# Side-chain changes in an antibody Fv against a staphylococcal helix-turn-helix protein

Target, a helix-turn-helix domain-containing protein from Staphylococcus (possibly one domain of it): MIERHKKLIKLFLSNPYTYLSANEIAEYLNVSNRTVRNDIKILNDKFENTIIKSAKSKGYVLNNQ

Starting Fv: VH: QVQLQQSGPDVVRPGVSVKISCKGSGYTFTDSYMHWVKQSHAKSLEWIGVIYPRDDDIKYNQKFKGKAAITVDKSSSTAYLELARLTSEDSAIYYCASGSVPSSMGYWGQGTSVTVSS VL: DIVLTQSPATLSVTPGDSVSLSCRASQTVGILFHWYQQKSHESPRLLIKYVFKLESGIPSRFSGSGSGTDFTLSINSVETEDFGMYFCQQRYGDQITFGAGTKLELK

Predicted starting complex, target first:
Amino acid sequence: MIERHKKLIKLFLSNPYTYLSANEIAEYLNVSNRTVRNDIKILNDKFENTIIKSAKSKGYVLNNQ
Amino acid sequence: QVQLQQSGPDVVRPGVSVKISCKGSGYTFTDSYMHWVKQSHAKSLEWIGVIYPRDDDIKYNQKFKGKAAITVDKSSSTAYLELARLTSEDSAIYYCASGSVPSSMGYWGQGTSVTVSS
Amino acid sequence: DIVLTQSPATLSVTPGDSVSLSCRASQTVGILFHWYQQKSHESPRLLIKYVFKLESGIPSRFSGSGSGTDFTLSINSVETEDFGMYFCQQRYGDQITFGAGTKLELK
């Protein structure tokens, strides 16, 4: 697993109830919004589950189900 | 360049309302969050609320529910803060502030002084 | 509501001193934690985002650190232009709060 993906997982685990926008994640990681969306897709695919869910204008949050 | 131009100072009597304007330029108004922040004479900052103009999604500080109303006019790229039933405790400088994300405020207006005088 | 407690309330220094300003949260907050500077008769200015990330145009003598409940703004070798108020700010859920500020002033 690449370091950026580890950092992304740690970010969501430390913010389990807070929605993070793609822009916020991108600024924190120093990457593009597209990279953030792709990284989340890769992580969800890797775990064969939606571990990070999206909510339209709210952004992304850890899926606690 | 991003600019937030606020309406001029207001001196008002207790019990009336005031409406402050904030015109944004130099950016796409509907792609940014617009916040309102109160600064009292003690220099403390209090967040009043935020609007996302694209979909009119508004969140208020619970303390200001019933006191403050935030609106936008997308066609003029202008945000508004209305303060109701003013008291001396509402005397402050009010700022609009914008950001590309909901958690931080990268650009600030010059502030609007509101003085509630009996 | 998450309360941010800044200390000290006032910090008197001589230019060239290095200082640290403290902000403590009443509960754990994530990385949505930012610092603002406000000079006399000016609007606030975003200084540091996401605990440690300097906003564009901010001198490298400023740095941020911390996690959980304890956060620090550090200024290495204070310059006369740095005097003013410093506020911490966080977002948790849909609510934003500010600290009461630390005044940095000439000794």
């Amino acid at each position: 697993m690449i370091e950026r993906h580890k950092k992304l997982i740690k970010l969501f685990l430390s913010n389990p109830y807070t929605y993070l926008s793609a822009n916020e994640i991108a600024e924190y990681l120093n990457v593009s919004n597209r990279t953030v969306r792709n990284d989340i897709k890769i992580l969800n695919d890797k775990f064969e589950n939606t571990i990070i869910k999206s909510a339209k204008s709210k952004g992304y949050v850890l899926n606690n189900q | 360049q991003v600019q937030l131009q606020q309406s001029g100072p207001d001196v008002v009597r207790p019990g009336v309302s005031v409406k402050i304007s904030c015109k944004g330029s130099g950016y796409t108004f509907t792609d940014s969050y617009m916040h309102w922040v109160k600064q009292s004479h003690a220099k403390s900052l209090e967040w009043i609320g935020v609007i996302y103009p694209r979909d009119d999604d508004i969140k208020y500080n619970q303390k200001f529910k019933g006191k403050a109303a935030i609106t936008v006019d997308k066609s003029s790229s202008t945000a508004y803060l209305e303060l109701a039933r003013l008291t001396s405790e509402d005397s402050a400088i009010y700022y609009c502030a914008s950001g590309s994300v909901p958690s931080s405020m990268g650009y600030w207006g010059q502030g609007t002084s509101v003085t509630v005088s009996s | 509501d998450i309360v941010l407690t800044q200390s000290p309330a006032t910090l008197s220094v001589t230019p060239g001193d290095s200082v640290s300003l403290s902000c403590r949260a009443s509960q754990t907050v994530g990385i949505l934690f930012h610092w603002y500077q406000q000079k006399s008769h000016e609007s606030p200015r975003l200084l540091i985002k996401y605990v440690f990330k300097l906003e564009s145009g901010i001198p490298s003598r400023f740095s941020g650190s911390g996690s959980g409940t304890d956060f620090t703004l550090s200024i290495n070798s204070v310059e006369t232009e740095d005097f003013g108020m410093y506020f911490c700010q966080q977002r948790y859920g849909d609510q934003i709060t500010f600290g009461a500020g630390t005044k940095l002033e000439l000794k």

All structures and binding effects described here came from computation, and none was measured. Antibody residues carry the prefix H: (heavy chain) or L: (light chain) and are numbered sequentially along each chain; unprefixed residues belong to the target.

The starting site centred on the helical residues Asn23, Glu24, Glu27 and Tyr28. CDR-H3 lay against Asn23 and Glu24, while CDR-L2 covered Glu24, Glu27 and Tyr28, and CDR-L1 reached Leu11 and Leu20. L:Lys49 and L:Arg91 formed salt bridges with Glu27 and Glu24, respectively. Each design was compared with the parent sequence, meaning the best found up to that point.

## Design 1: L:Gly93Lys/L:Asp94Glu

In CDR-L3, L:Gly93 grazed Thr18 and L:Asp94 had no stable target contact. Changing both was predicted to be advantageous, and this design became the parent sequence. L:Lys93 packed against Tyr17 and made a backbone hydrogen bond to Thr18, while L:Glu94 just reached Lys58. Longer side chains plausibly gave better access to this edge of the site, outweighing the loss of the L:Arg91 salt bridge and of a backbone hydrogen bond from H:Ser100 to Asn23.

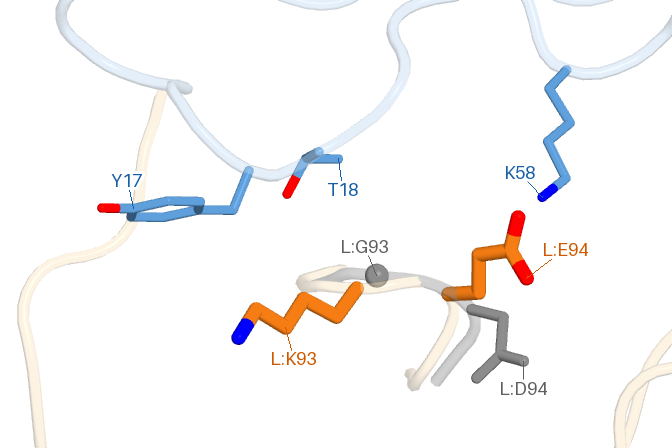
L:Gly93Lys/L:Asp94Glu beside Tyr17, Thr18 and Lys58, with old side chains in gray, new ones in orange and target residues in blue. Dashes in these pictures mark polar contacts in a single prediction; some don't hold up in repeat predictions, and the text doesn't count them.

## Design 2: L:Ile31Met

L:Ile31, in CDR-L1, packed against Leu11 and Tyr28, and its backbone hydrogen-bonded to Asn15. With methionine, the modelled interaction got much weaker. No reliable binding orientation emerged. A compact, branched side chain may suit this hydrophobic patch better than a long, flexible one.

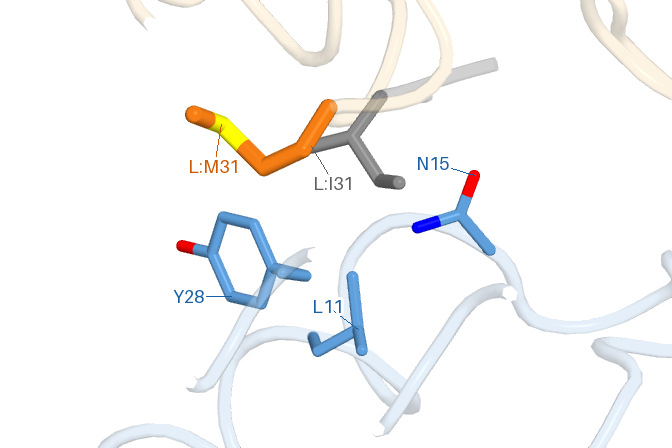
L:Ile31Met with Leu11, Asn15 and Tyr28.

## Design 3: H:Asp55Tyr/L:Tyr50Asp

H:Asp55, in CDR-H2, brushed Ser57, whereas L:Tyr50, in CDR-L2, lay against Glu24, Glu27 and Tyr28 and hydrogen-bonded to Glu27. The predicted effect of replacing both was strongly negative, and the complex could not be modelled with confidence. Aspartate would remove an aromatic surface and put a negative charge beside the glutamates, although the heavy-chain change may also have contributed.

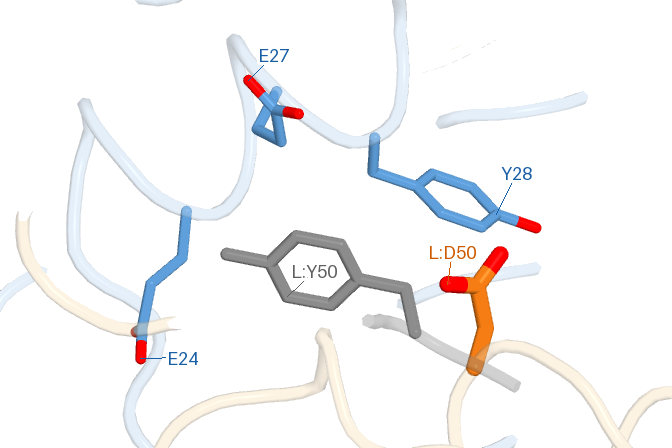
L:Tyr50Asp with Glu24, Glu27 and Tyr28.

## Design 4: L:Tyr50Asp/L:Tyr92Ser

Here the same change to L:Tyr50, over Glu24, Glu27 and Tyr28, was paired with replacement of L:Tyr92, a CDR-L3 residue lightly touching Tyr17 and Thr18. This was a far poorer predicted binder, with no convincing placement on the target. The aspartate shared with design 3 was the likeliest cause, though it was never tested alone.

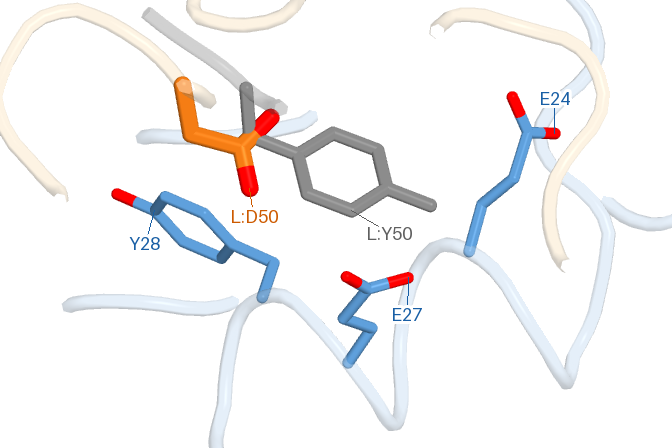
L:Tyr50Asp, as made in design 4, beside Glu24, Glu27 and Tyr28.

## Design 5: H:Tyr33Ser

H:Tyr33, in CDR-H1, made no persistent contact with the target. Shortening it to serine was computed to be highly unfavorable and left the binding mode uncertain. Direct contacts did not explain this; the ring may have supported neighbouring loops.

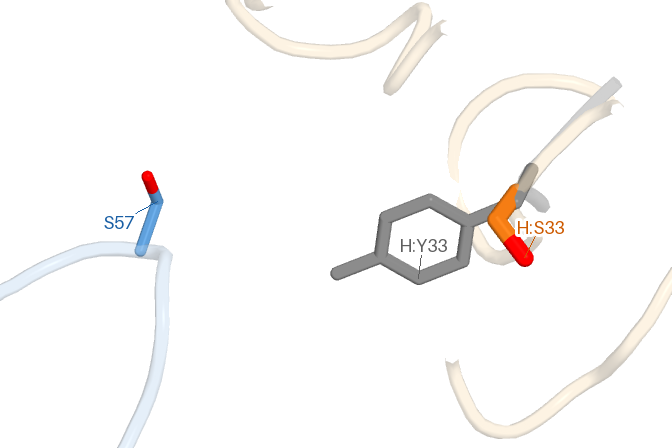
H:Tyr33Ser with Ser57.

## Design 6: H:Pro102Ser/L:Gly30Leu

H:Pro102, in CDR-H3, rested on Glu24, and L:Gly30, in CDR-L1, skimmed Ser14 and Asn15. Together the changes were predicted to be severely damaging, and no dependable complex resulted. Losing proline could loosen its loop, and leucine could crowd a space suited to glycine, but these effects were not separated.

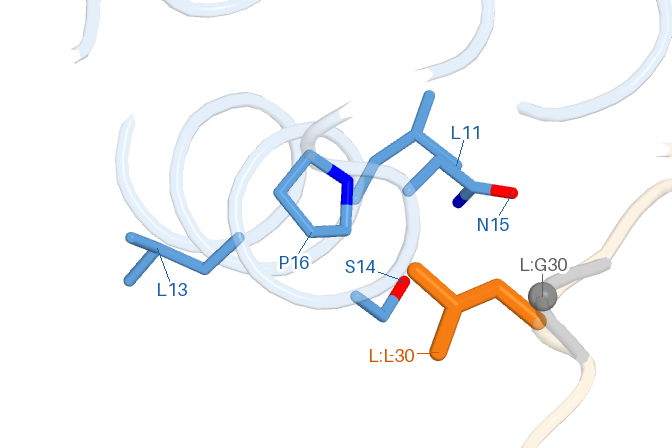
L:Gly30Leu, superimposed on the parent's pose, with Leu11, Leu13, Ser14, Asn15 and Pro16.

## Design 7: L:Glu94Asp

This change reversed part of design 1, shortening the residue that just reached Lys58. The modelled interaction got weaker. L:Asp94 had no lasting target contact, and the return of the H:Ser100 hydrogen bond and L:Arg91 salt bridge did not compensate. Glutamate therefore contributed in its own right, probably because its extra methylene brought the charge closer to Lys58.

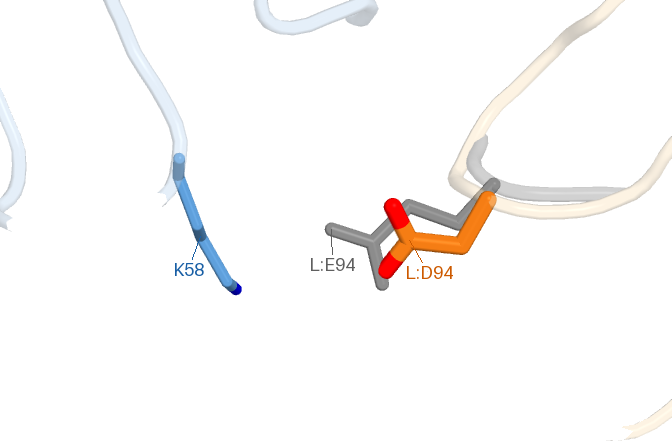
L:Glu94Asp with Lys58.

## Design 8: H:Ser103Arg

H:Ser103, in CDR-H3, hydrogen-bonded to Glu24 through both backbone and side chain. Arginine made a much poorer predicted binder, which could not be positioned reliably. Although its charge complements glutamate, its bulk probably prevented the close approach that serine allowed.

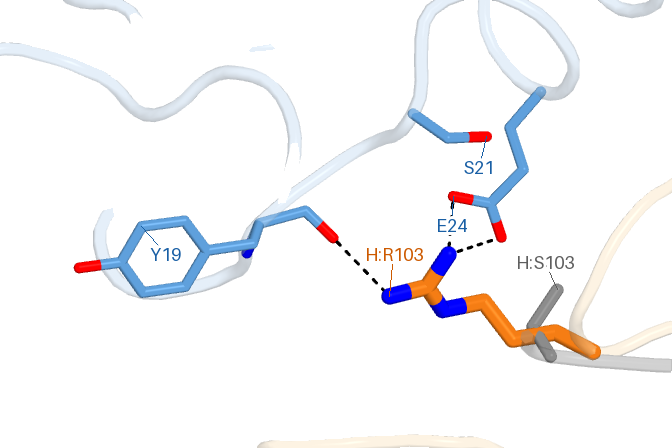
H:Ser103Arg with Tyr19, Ser21 and Glu24.

## Design 9: L:Ile31Leu/L:Lys93Gln

L:Ile31 contacted Leu11, Asn15 and Tyr28, while L:Lys93 lay along Tyr17 and bonded to Thr18. The predicted effect of this pair was negative. Leucine preserved the isoleucine's contacts and the L:Arg91 salt bridge reappeared, but glutamine kept only the backbone bond to Thr18. Lost packing on Tyr17 was a plausible cause, though a subtly poorer fit of leucine could not be excluded.

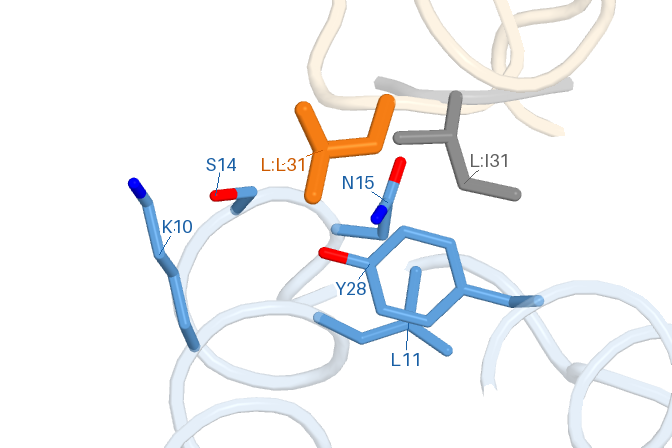
L:Ile31Leu with Lys10, Leu11, Ser14, Asn15 and Tyr28.

## Design 10: H:Asp57Tyr

H:Asp57, in CDR-H2, had no consistent partner on the target. Tyrosine here was computed to be favorable and was carried into the parent sequence. It packed against Ser57, while H:Tyr33 gained a hydrogen bond to the Ser57 backbone, and H:Asp55 now lay against Lys56 and hydrogen-bonded to Ser57. The larger aromatic side chain apparently bridged a gap and helped its neighbours settle against this target loop.

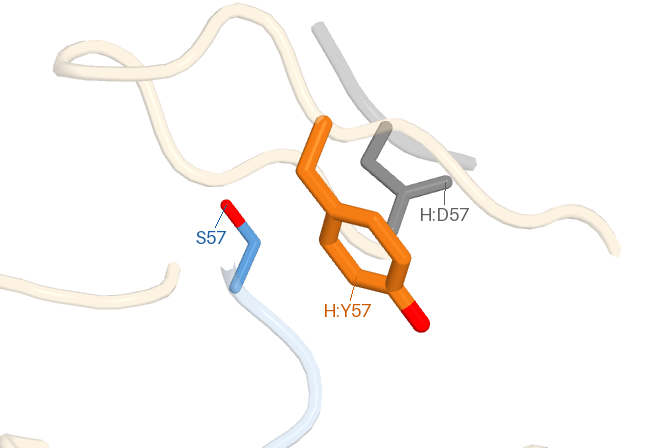
H:Asp57Tyr with the target's Ser57.

## Design 11: L:Tyr50Trp

This change enlarged the ring that covered Glu24, Glu27 and Tyr28. The modelled interaction became far weaker, with no well-defined arrangement of the partners. Aromatic character alone was evidently insufficient: tryptophan is bulkier and lacks the hydroxyl with which tyrosine presumably bonded to Glu27.

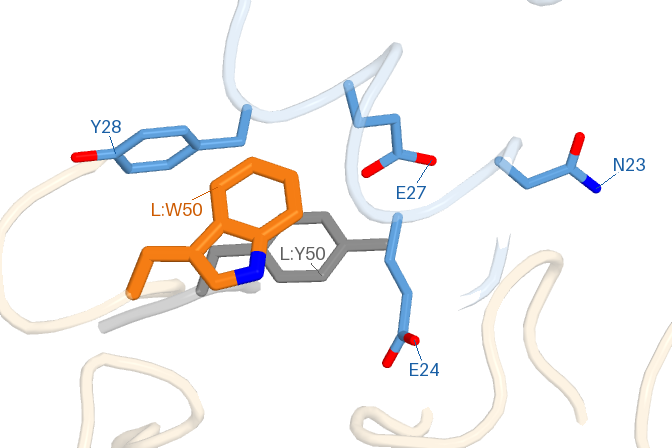
L:Tyr50Trp with Asn23, Glu24, Glu27 and Tyr28.

## Design 12: H:Tyr52Gln/L:Ile31Met

H:Tyr52, in CDR-H2, lightly touched Ser57, and L:Ile31 sat against Leu11 and Tyr28, bonded to Asn15. The combination was predicted to be very damaging. Methionine retained those contacts and added Glu24, but H:Gln52 had no steady partner, H:Tyr33 lost its hydrogen bond, and H:Asp55 no longer packed on Lys56 or Ser57. The H:Tyr52 ring may have organized this region, although methionine had already fared badly alone.

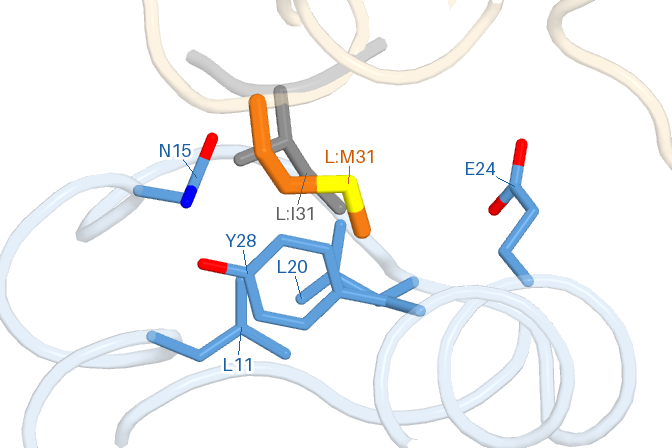
L:Ile31Met with Leu11, Asn15, Leu20, Glu24 and Tyr28.

## Design 13: L:Arg91Lys/L:Tyr92His

Both CDR-L3 residues were peripheral by this stage, L:Arg91 grazing Thr18 and Tyr19, and L:Tyr92 grazing Tyr17 and Thr18. The modelled interaction got stronger, and both changes entered the parent sequence. Lysine kept the same slight contacts, and histidine brushed only Thr18. Elsewhere, H:Asp55 gained a salt bridge to Lys56, while L:Glu94 packed on Tyr19 and lost a salt bridge it had formed with Lys58. Smaller side chains may have let the loop reseat, but their own contacts did not explain the gain.

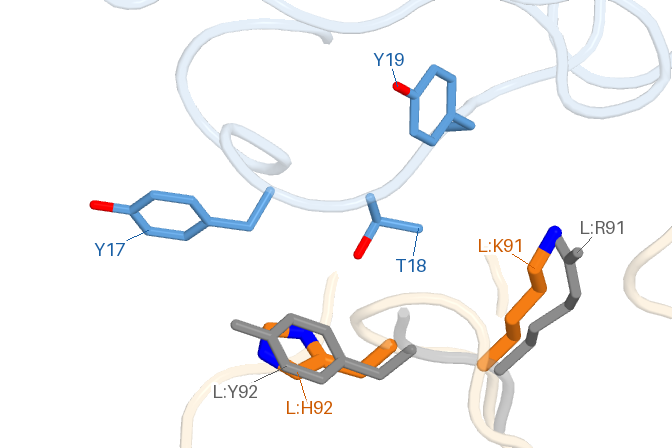
L:Arg91Lys/L:Tyr92His with Tyr17, Thr18 and Tyr19.

## Design 14: H:Asp55Leu/L:Tyr50Leu

H:Asp55 packed on Lys56 and Ser57, with a salt bridge to the former and a hydrogen bond to the latter; L:Tyr50 still covered the helix and bonded to Glu27. Leucine at both positions was computed to be strongly unfavorable. Each kept the packing but lost the polar bonds. L:Lys49 gained packing on Glu27, whereas H:Pro102 lost its contact with Glu24 and L:Lys53 its hydrogen bond to the Tyr28 backbone. Nonpolar contact seemed unable to replace polar pairing at one or both positions.

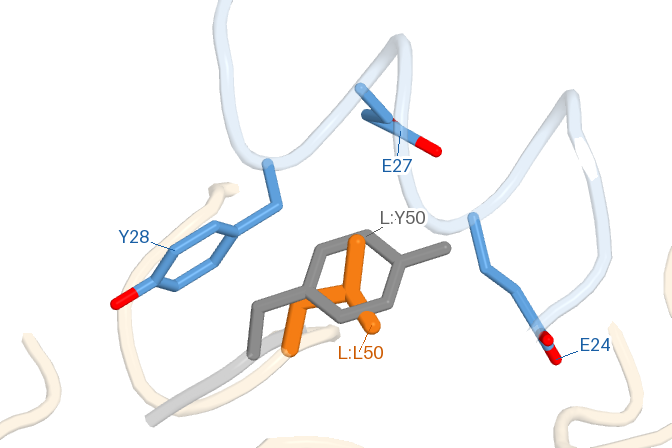
L:Tyr50Leu with Glu24, Glu27 and Tyr28.

## Design 15: H:Pro102Tyr/L:Glu94Leu

H:Pro102 rested on Ser21 and Glu24, while L:Glu94 lay against Tyr19 and Lys58 and hydrogen-bonded to the Tyr19 backbone. Replacing both had a large negative predicted effect and yielded no trustworthy structure of the complex. Tyrosine would forgo proline's compact rigidity, and leucine cannot make a side-chain hydrogen bond; either could have been responsible.

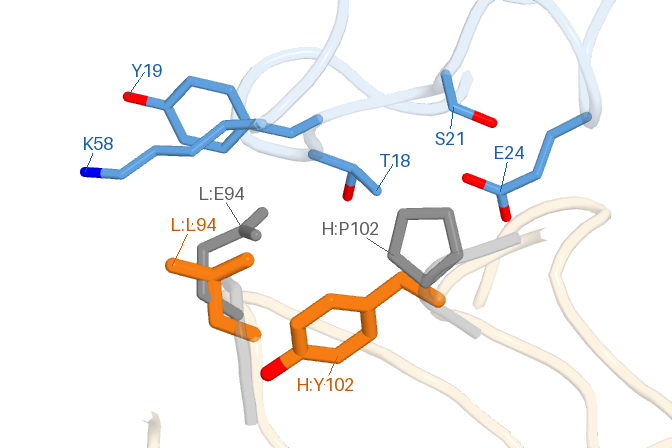
H:Pro102Tyr/L:Glu94Leu with Thr18, Tyr19, Ser21, Glu24 and Lys58.

## Design 16: L:Lys53Arg/L:His92Phe

L:Lys53, in CDR-L2, packed on Tyr28 and hydrogen-bonded to Asn30 and the backbones of Glu27 and Tyr28. L:His92 only skimmed Thr18. The variant was a poorer predicted binder. Arginine preserved the bonds to the backbone but lost the Tyr28 packing and the Asn30 bond, while phenylalanine still brushed Thr18. Lysine's smaller charged group probably fitted this end of the helix better, although phenylalanine may have shared the blame.

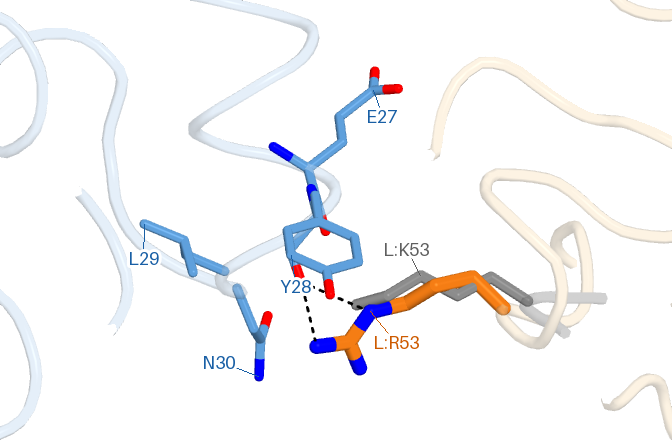
L:Lys53Arg with Glu27, Tyr28, Leu29 and Asn30.

## Design 17: H:Ser103Arg

The change from design 8 was repeated in the current parent sequence, where H:Ser103 retained its hydrogen bonds to Glu24. It was again predicted to be highly damaging, leaving the binding orientation unresolved. The intervening changes had apparently created no room for arginine.

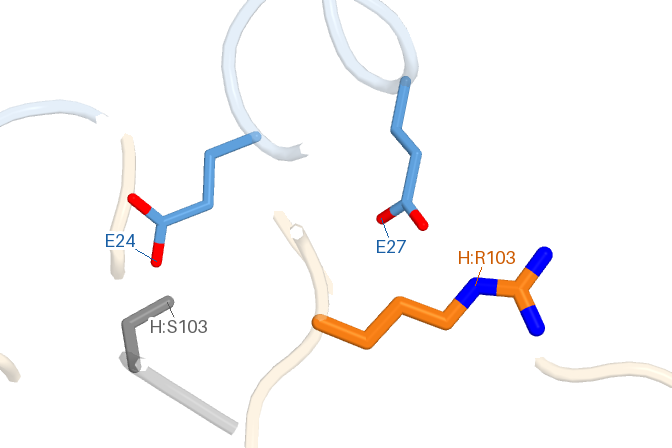
H:Ser103Arg, overlaid on the parent's pose, with Glu24 and Glu27.

## Design 18: H:Ser103Ala/L:Tyr50Thr

H:Ser103 bonded to Glu24, and L:Tyr50 bonded to Glu27 while packing across the helix. With both replaced, the modelled interaction weakened sharply and no credible complex was obtained. Alanine lacks serine's hydroxyl, and threonine is probably too short to stand in for tyrosine. The two effects could not be distinguished.

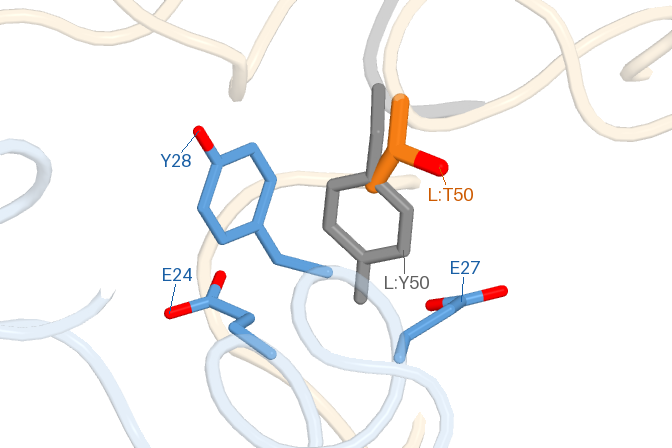
L:Tyr50Thr with Glu24, Glu27 and Tyr28.

## The best design and the target's preferences

Design 13 was the best overall, combining H:Asp57Tyr/L:Arg91Lys/L:Tyr92His/L:Gly93Lys/L:Asp94Glu. It was a far better predicted binder than the starting Fv, and its interface was modelled with confidence.

Final sequence: VH: QVQLQQSGPDVVRPGVSVKISCKGSGYTFTDSYMHWVKQSHAKSLEWIGVIYPRDDYIKYNQKFKGKAAITVDKSSSTAYLELARLTSEDSAIYYCASGSVPSSMGYWGQGTSVTVSS VL: DIVLTQSPATLSVTPGDSVSLSCRASQTVGILFHWYQQKSHESPRLLIKYVFKLESGIPSRFSGSGSGTDFTLSINSVETEDFGMYFCQQKHKEQITFGAGTKLELK

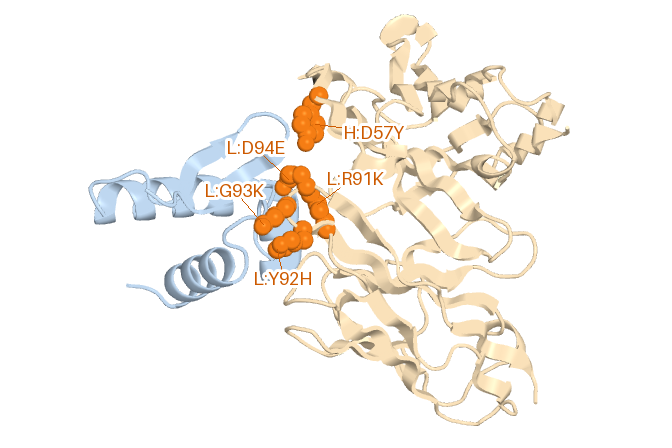
The final complex, with the target in pale blue, the binder in pale orange and side chains that differ from the start as orange spheres.

At the central helix, the predictions favored the original residues: L:Tyr50, with its ring and hydroxyl over Glu24, Glu27 and Tyr28; the small, polar H:Ser103 and compact H:Pro102 at Glu24; branched L:Ile31 against Leu11 and Tyr28; and L:Lys53 near Asn30. The evidence for H:Pro102 and L:Lys53 came only from paired changes.

Predicted gains arose at the flanking loops. Around Lys56 to Lys58, the models favored aromatic H:Tyr57 alongside H:Tyr33, H:Tyr52 and acidic H:Asp55. Around Tyr17 to Tyr19, they favored the long side chains of L:Lys93 and L:Glu94, with L:Lys91 and L:His92 as a pair.

The predictions argued against any tested replacement of L:Tyr50, arginine at H:103, methionine at L:31, serine at H:33 and aspartate at L:94. Overall, they favored preserving the close fit and polar bonds at the helix while extending contact to the loops beside it.